Biochemist: This site on a gammaproteobacterial beta/gamma crystallin poses a mixed chemical problem: a strand edge with exposed backbone groups, hydrophobic side chains beside it, and loops carrying both charges. How does a 64-residue minibinder satisfy all three?

The target is MMSNLMRSCVAASIVFVAGQANAACKISEHWDFQGQTGVVQDNDYVRFAVQGSPEDRHLPARKNRTFWDPSWRNMISAVELSPNCKAVFFMTPGLGQGHVLVKETTPRLPENINDKTQGMICECTN

The starting binder is MKERFKVRLTVGGRTIDFTVTIPINDIDRLVDLLYERVPGVSVSFESERGITYYFPSEEEEARQ

Predicted starting complex, target first:
């Protein structure tokens, strides 16, 4: 049992993707950067819905490189920004066309954003 | 609790800037009222913590 965990940790440490060294927005499931984490690269738009679902169709279209990941829907509690990056969050469809711009690393997203995100864009400038 | 926001209202190319101090959960209710009463409005709320809540007008949304 413990040997499987040790083997898994070693295997994970070997995986290295060159593109992930770029400026990015790191998201976390819980406040203070705890829990499950994900990395959204510069210019990526991640729609937190099954592609083509009603939830997906309510999200705005954008020119960014687009991905779908329903597993992050309504889960984001914290975001860590690389320098010169900002995160754009799309909220519950009941807010119409509104979105939220976060320009600073935020260990505790406020209650009106926490657990309500429907998609996000990471945008970085250099 | 209440938080200070810098608010920017834009209607027909005209912009009004002011400050409010309201509970963060009242933003959505205020926006709903603005959309109902002021056709073509866009509004943003900028917190002191680097978070901006942006609500575009229909015209702005159509250009994207």
């Amino acid at each position: 049992m413990m040997s499987n965990l040790m083997r898994s940790c070693v295997a994970a440490s070997i995986v290295f993707v060159a593109g992930q060294a770029n400026a990015a927005c790191k998201i976390s499931e819980h406040w203070d950067f705890q829990g499950q984490t994900g990395v959204v690269q510069d210019n990526d738009y991640v729609r937190f819905a099954v592609q083509g679902s009603p939830e997906d169709r309510h999200l705005p279209a954008r020119k960014n490189r687009t991905f779908w990941d329903p597993s992050w829907r309504n889960m984001i509690s914290a975001v860590e920004l690389s320098p010169n990056c900002k995160a754009v969050f799309f909220m519950t469809p009941g807010l119409g066309q509104g979105h939220v711009l976060v320009k600073e690393t935020t260990p505790r997203l406020p209650e009106n954003i926490n657990d309500k995100t429907q998609g996000m864009i990471c945008e970085c400038t250099n | 609790m209440k938080e200070r926001f810098k608010v920017r209202l834009t209607v027909g190319g005209r912009t009004i800037d002011f400050t409010v101090t309201i509970p963060i959960n009242d933003i959505d209710r205020l926006v709903d009222l603005l959309y109902e009463r002021v056709p073509g409005v866009s509004v943003s709320f900028e917190s002191e913590r680097g978070i901006t809540y942006y609500f575009p007008s229909e015209e702005e949304e159509a250009r994207q």

Structural biologist: Every structure and binding effect here is computed, and none is measured. Initially, the binder's fourth strand pairs with the target's strand from His99 to Lys103, while its two helices meet the neighboring loops.

Biochemist: Take I24Y, I51E and E58L. The binder's Ile24 rests on the target's Pro110, Glu111 and Asn112, Ile51 on Val102, Pro110 and Ile113, and Glu58 grazes Gln97. What happens to binding?

Structural biologist: It likely falls sharply, and no reliable pose emerges. Putting a carboxylate into the hydrophobic patch that Ile51 covers is a plausible cause, though the other changes may contribute.

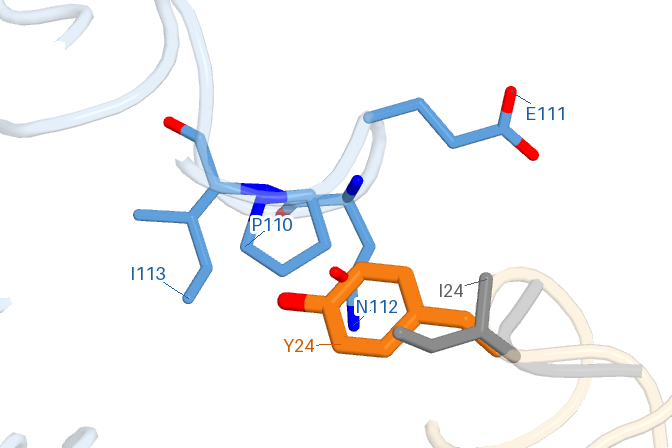
I24Y overlaid on the earlier pose by target Pro110, Glu111, Asn112 and Ile113, with the old side chain gray, the new one orange and target residues blue. These views use one predicted model apiece and draw its polar contacts as dashes; the text goes by what most predictions agree on, which may be fewer bonds.

Biochemist: Should I expect I24E with E58K to leave binding intact? Again, Ile24 lies on the target's Pro110 to Asn112, and Glu58 hardly reaches Gln97.

Structural biologist: Expect a change for the worse, with the binder's placement uncertain. Glu24 would sit near the target's Glu111, so repulsion is possible. The starting design remains the running best.

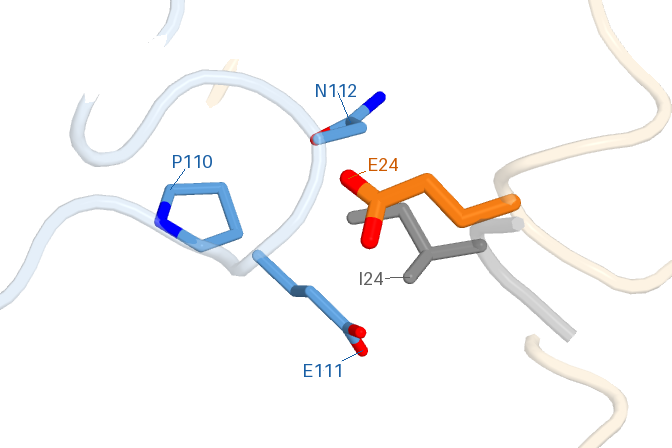
I24E beside target Pro110, Glu111 and Asn112.

Biochemist: Do I24N and D28S improve complementarity? Ile24 has those same loop contacts, and the binder's Asp28 leans on the target's Leu95.

Structural biologist: Yes, predicted binding improves, and both carry forward. Asn24 sits against the target's Asn112 and hydrogen-bonds to it through the backbone, while Ser28 has no lasting contact. A small, neutral amide probably suits this polar loop, although the changes aren't separated.

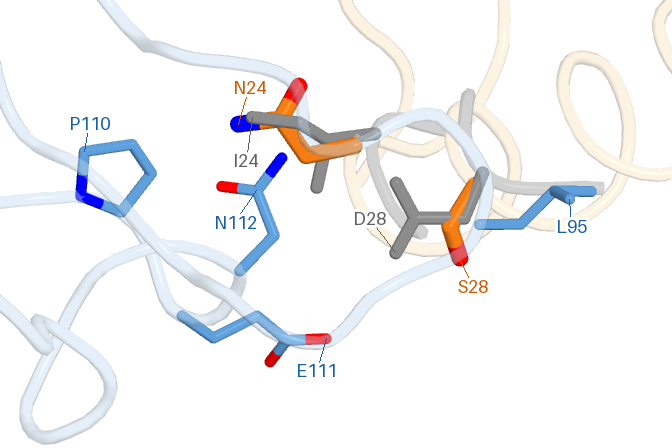
I24N and D28S with target Leu95, Pro110, Glu111 and Asn112.

Biochemist: What happens with D32S, G50A and Y53R? The binder's Asp32 has no regular partner, and Gly50 pairs with the backbone of the target's Lys103. Tyr53 packs against Val100, Asn112 and Ile113, hydrogen-bonding to Asn112.

Structural biologist: Binding likely drops steeply, with no dependable pose. Arginine would bring charge onto a largely hydrophobic surface, and alanine might restrict the backbone where the strands pair.

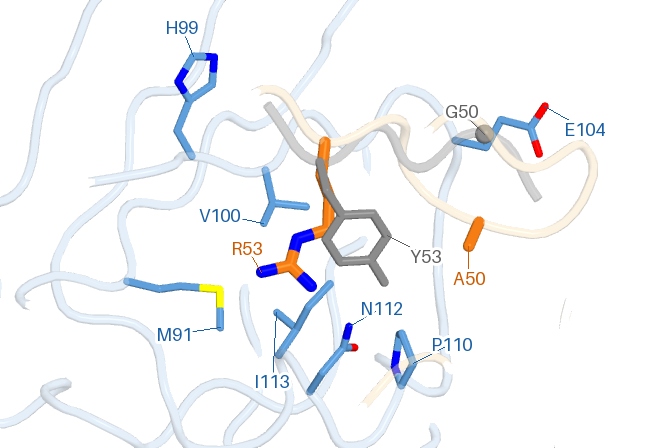
Y53R and G50A overlaid on the earlier pose, near target Val100, Glu104, Asn112 and Ile113.

Biochemist: Would Y35K, I51F and T52E leave binding as it is? The binder's Tyr35 makes no steady contact, Ile51 covers the target's Val102, Pro110 and Ile113, and Thr52 pairs with the Leu101 backbone.

Structural biologist: They change it for the better in the prediction, giving a new running best. Phe51 covers the target's Val102, Thr106 and Pro110. Glu52 keeps the backbone pairing, lies against Leu101 and forms a salt bridge with Lys103, while Lys35 stays free. Elsewhere, the binder's Tyr53 reaches Met91, and Asn25 and Glu61 hydrogen-bond to Lys116 and Gln97 respectively, though Gly50 loses its bond to Lys103. The broad ring and the charge pair may both help.

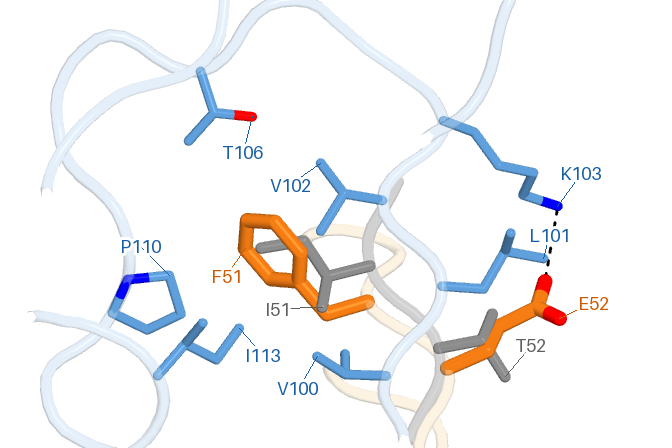
I51F and T52E with target Leu101, Val102, Lys103, Thr106 and Pro110.

Biochemist: Do I27L and S28D make a better fit? The binder's Ile27 brushes the target's Asn112, and Ser28 now touches Pro93.

Structural biologist: Yes, modelled binding improves, and both are kept. Leu27 still only brushes Asn112, and the restored Asp28 rests on the target's Leu95. These contacts offer little explanation, but the result suggests that serine wasn't the source of the earlier gain.

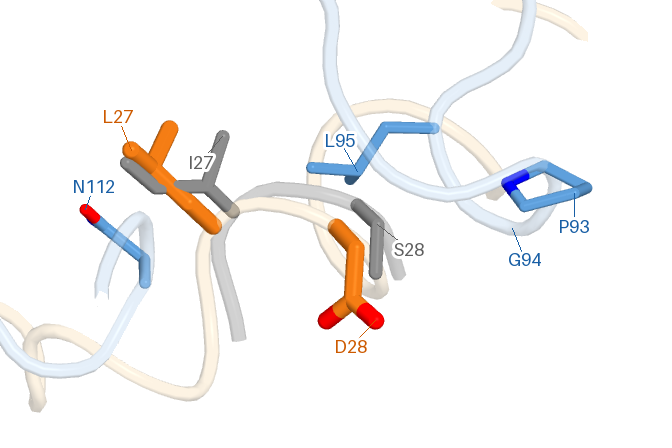
S28D and I27L near target Pro93, Gly94, Leu95 and Asn112.

Biochemist: What becomes of binding with R49I, Y54S and P56L? The binder's Arg49 touches the target's Pro110, Tyr54 both lies on His99 and pairs with its backbone, and Pro56 meets Gln97.

Structural biologist: It likely goes far down, and the pose is unresolved. Serine could still pair through its backbone, but it lacks a ring to cover His99 and favors strands less. Losing proline might also loosen the following loop.

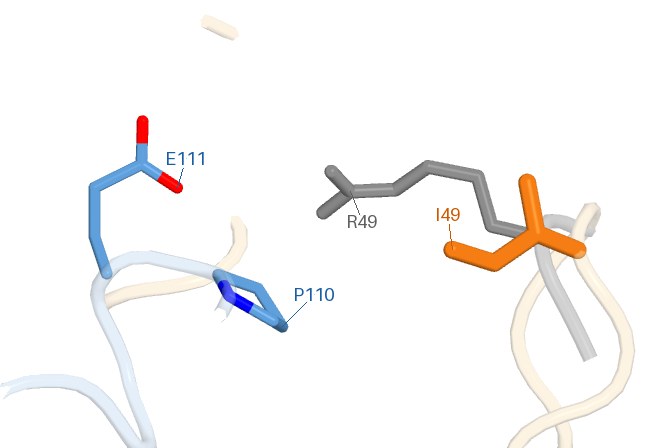
R49I overlaid on the earlier pose beside target Pro110 and Glu111.

Biochemist: Should binding survive F51M and E52K? Phe51 covers the target's Val102, Thr106 and Pro110, while Glu52 engages Leu101 and the charge of Lys103.

Structural biologist: Expect it to become much worse, with no trustworthy placement. Lys52 would face the target's Lys103, turning attraction into repulsion, and flexible methionine may substitute poorly for a flat ring.

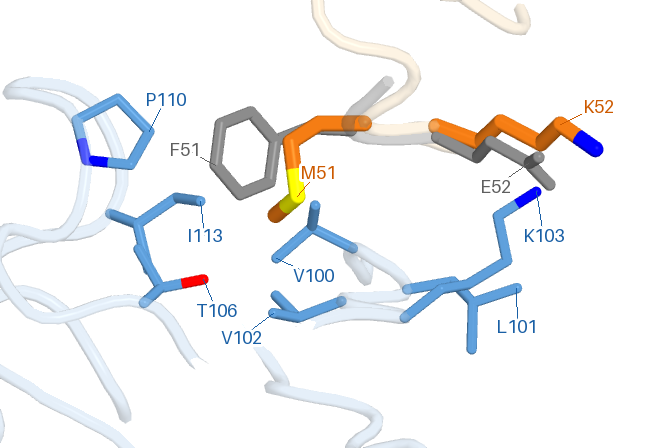
F51M and E52K overlaid on the earlier pose, with target Leu101, Val102, Lys103, Thr106 and Pro110.

Biochemist: Is complementarity improved by D32S, F51L and Q64M? Asp32 is free, and Phe51 sits on the same patch. The binder's Gln64 touches the target's Gln97 and hydrogen-bonds to the backbone of the target's Ala61.

Structural biologist: No, predicted binding worsens greatly. Leu51 contacts the target's Val100 and Pro110, giving up Val102 and Thr106. Met64 touches the target's Pro60 and Gln97 without the hydrogen bond, and Ser32 skims Leu95. Poorer coverage of the patch and the missing bond could each matter.

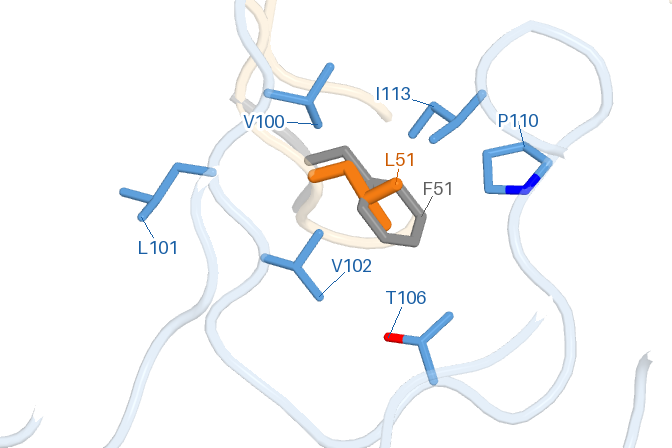
F51L among target Val100, Val102, Thr106, Pro110 and Ile113.

Biochemist: What happens with N24F and Y53R? Both old residues touch and hydrogen-bond to the target's Asn112, and Tyr53 also covers Val100 and Ile113.

Structural biologist: Binding likely plunges, and no convincing pose remains. Phenylalanine's side chain cannot hydrogen-bond as the amide does, and arginine again replaces a ring on hydrophobic ground. Disturbing both partners of Asn112 is probably costly.

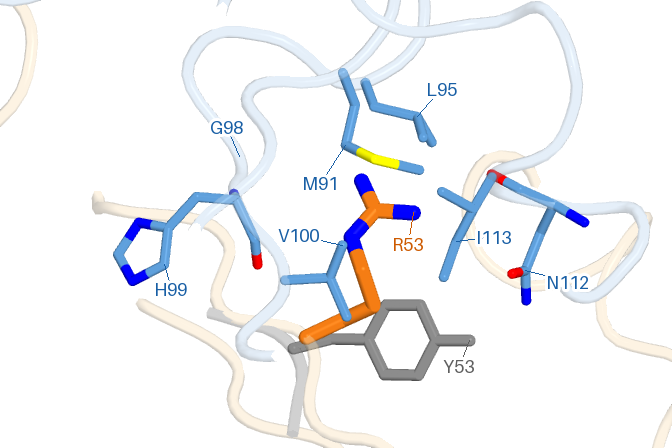
Y53R overlaid on the earlier pose among target Met91, Val100, Asn112 and Ile113.

Biochemist: Should I expect N25R, Y54K and Q64R to alter binding? The binder's Asn25 touches the target's Glu111, Tyr54 pairs with and covers His99, and Gln64 contacts the target's Ala61 and Gln97.

Structural biologist: Yes, much for the worse by prediction, with the pose in doubt. Like the serine design, this one removes the ring over His99. The added positive charge may also be unwelcome near the target's Arg62 and Lys116.

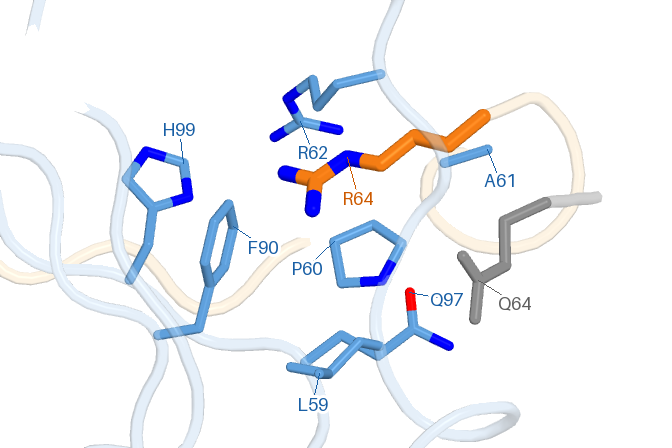
Q64R overlaid on the earlier pose near target Pro60, Ala61, Arg62 and Gln97.

Biochemist: Do R49F, F51W and E52L improve the match? Arg49 touches the target's Pro110, Phe51 covers Val102, Thr106 and Pro110, and Glu52 holds Leu101 and Lys103.

Structural biologist: No, computed binding is far weaker, and the binder finds no clear position. Leucine cannot form the salt bridge, and tryptophan may be too bulky here. Extra hydrophobicity evidently isn't enough.

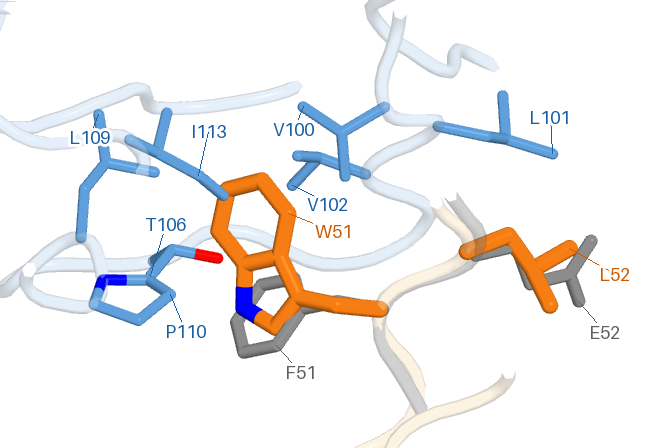
F51W and E52L overlaid on the earlier pose, with target Leu101, Val102, Thr106, Pro110 and Ile113.

Biochemist: What do G12R, K35L and E61R do to binding? The binder's Gly12 and Lys35 lack steady contacts. Its Glu61 lies on the target's Gly96 and Gln97, hydrogen-bonding to the Gln97 backbone.

Structural biologist: It likely goes up, and all three join the running best. Arg61 lies along the target's Gly94 and Gln97, Leu35 grazes Gly94, and Arg12 stays free. The binder's Leu27 now settles on Asn112, while Asp28 trades Leu95 for Pro93 and a salt bridge with Lys116. Better seating of the first helix may explain the gain, though no single change can be credited.

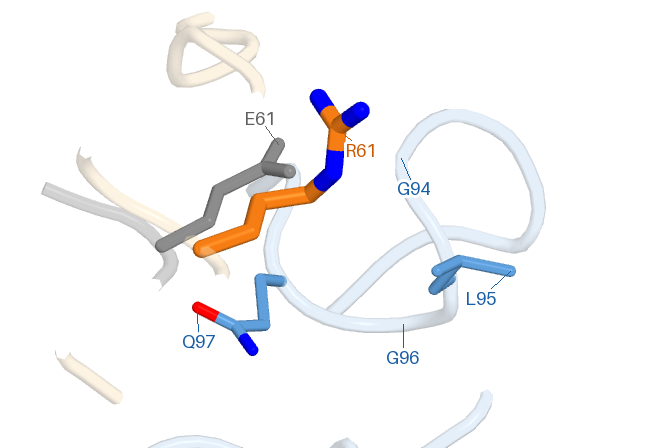
E61R beside target Gly94, Leu95, Gly96 and Gln97.

Biochemist: Would D32L and F51W leave binding intact? Asp32 just reaches the target's Pro93, and Phe51 now spans Val102, Thr106, Pro110 and Ile113.

Structural biologist: They are predicted to make it much worse. Trp51 keeps the first three partners but loses Ile113. Leu32 rests on the target's Leu95, which the binder's Asp28 and Phe55 now touch too, while those two and Val31 leave Pro93. The larger ring may fit poorly, or Leu32 may draw the loop into a less favorable arrangement.

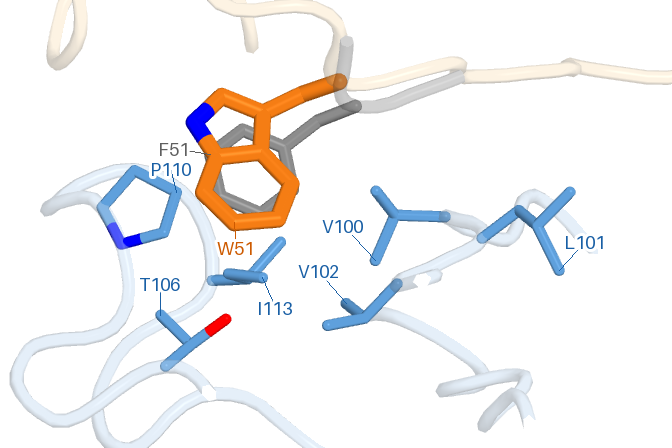
F51W with target Val102, Thr106, Pro110 and Ile113.

Biochemist: Do D28S and Y53F improve complementarity? Asp28 touches the target's Pro93 and pairs with the charge of Lys116. Tyr53 covers Val100, Asn112 and Ile113, with its hydrogen bond to Asn112.

Structural biologist: No, modelled binding worsens markedly. Phe53 keeps the packing but loses the hydrogen bond, Ser28 makes no stable contact, and the binder's Asn24 loses its bond to the Asn112 backbone. Serine appeared in an improved design earlier, which points toward the missing hydroxyl, but the salt bridge now at stake could also matter.

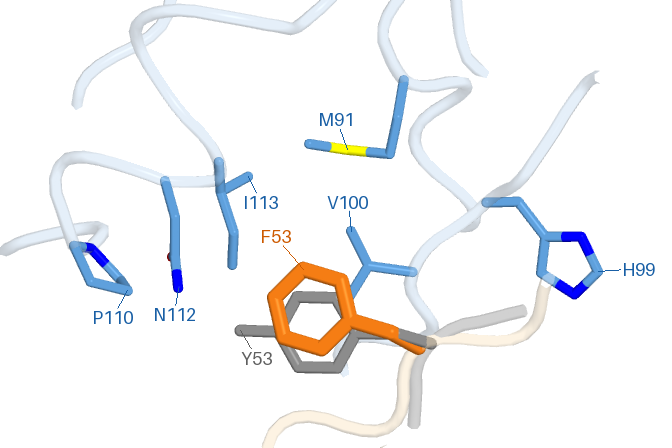
Y53F among target Met91, Val100, Asn112 and Ile113.

Biochemist: What happens to binding with F55L and R61I? The binder's Phe55 lies on the target's Pro93 and Gly98, and its Arg61 on Gly94 and Gln97.

Structural biologist: It likely declines a great deal. Leu55 touches the target's Leu95 instead, Ile61 retains only Gln97, and the binder's Leu27 leaves Asn112. Proline and glycine offer shallow surfaces that a flat ring probably covers better, and isoleucine lacks arginine's reach.

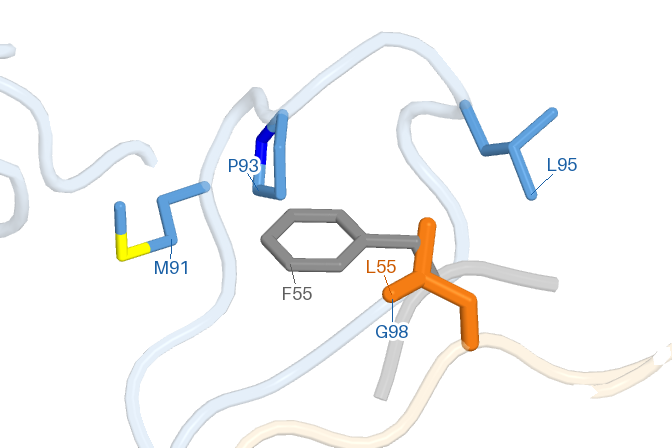
F55L near target Met91, Pro93, Leu95 and Gly98.

Biochemist: Should V31A, R49I and P56N preserve binding or change it? The binder's Val31 rests on the target's Pro93, Arg49 skims Pro110, and Pro56 sits against Gln97.

Structural biologist: Expect a large change for the worse. Ala31 and Ile49 have no persistent contacts, and Asn56 only brushes the target's Gly96 and Gln97. The binder's Leu27, Asp28 and Arg61 also let go of Asn112, Pro93 and Gly94 respectively. A smaller side chain and a looser loop may together unseat the helices.

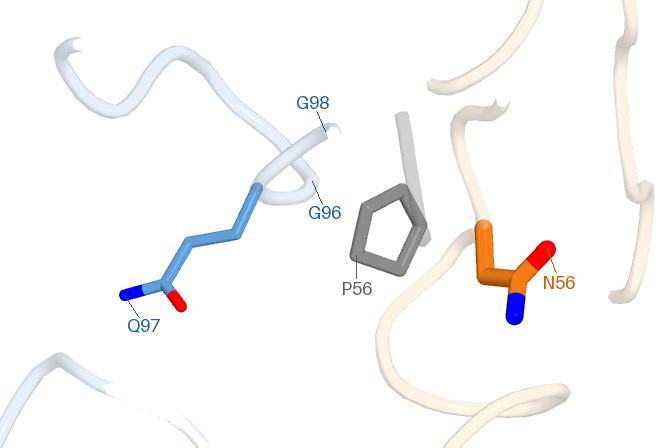
P56N beside target Gly96, Gln97 and Gly98.

Biochemist: Which design is best overall?

Structural biologist: The one carrying G12R, I24N, I27L, Y35L, I51F, T52E and E61R, with Asp28 restored. Its predicted binding is far better than the start's, and its interface is modelled with confidence.

Its sequence is MKERFKVRLTVRGRTIDFTVTIPNNDLDRLVDLLLERVPGVSVSFESERGFEYYFPSEEERARQ

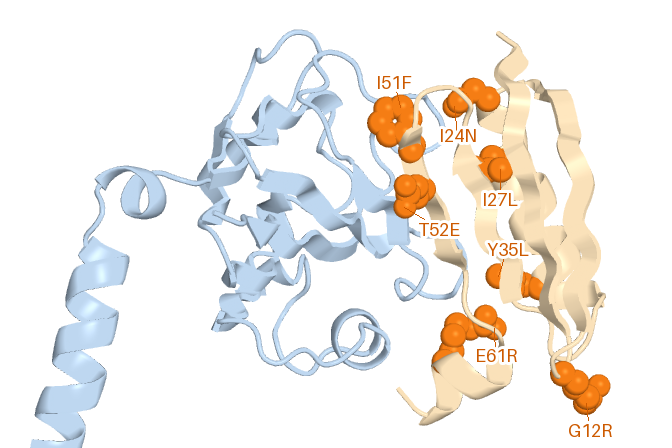
The final complex, with the target pale blue, the binder pale orange and side chains that differ from the start as orange spheres.

Biochemist: So what does this target want from a binder?

Structural biologist: The predictions favor a strand that pairs through binder positions 52 and 54 with the target's Leu101 and His99. Along it, they favor phenylalanine at 51 over the Val102 and Pro110 patch, glutamate at 52 facing Lys103, tyrosine at 53 covering Val100 and Ile113 while bonding to Asn112, and rings at 54 and 55. Around it, they favor the binder's Asn24 and Leu27 against Asn112, Asp28 opposite Lys116, Val31 on Pro93, and Pro56 and Arg61 along the Gln97 loop.

They disfavor charge at 51, 53 or 54, methionine, leucine or tryptophan in place of Phe51, a ring or an acid at 24, and giving up the acid at 52 or the hydroxyl at 53. Since the changes always come in groups, each preference is an inference.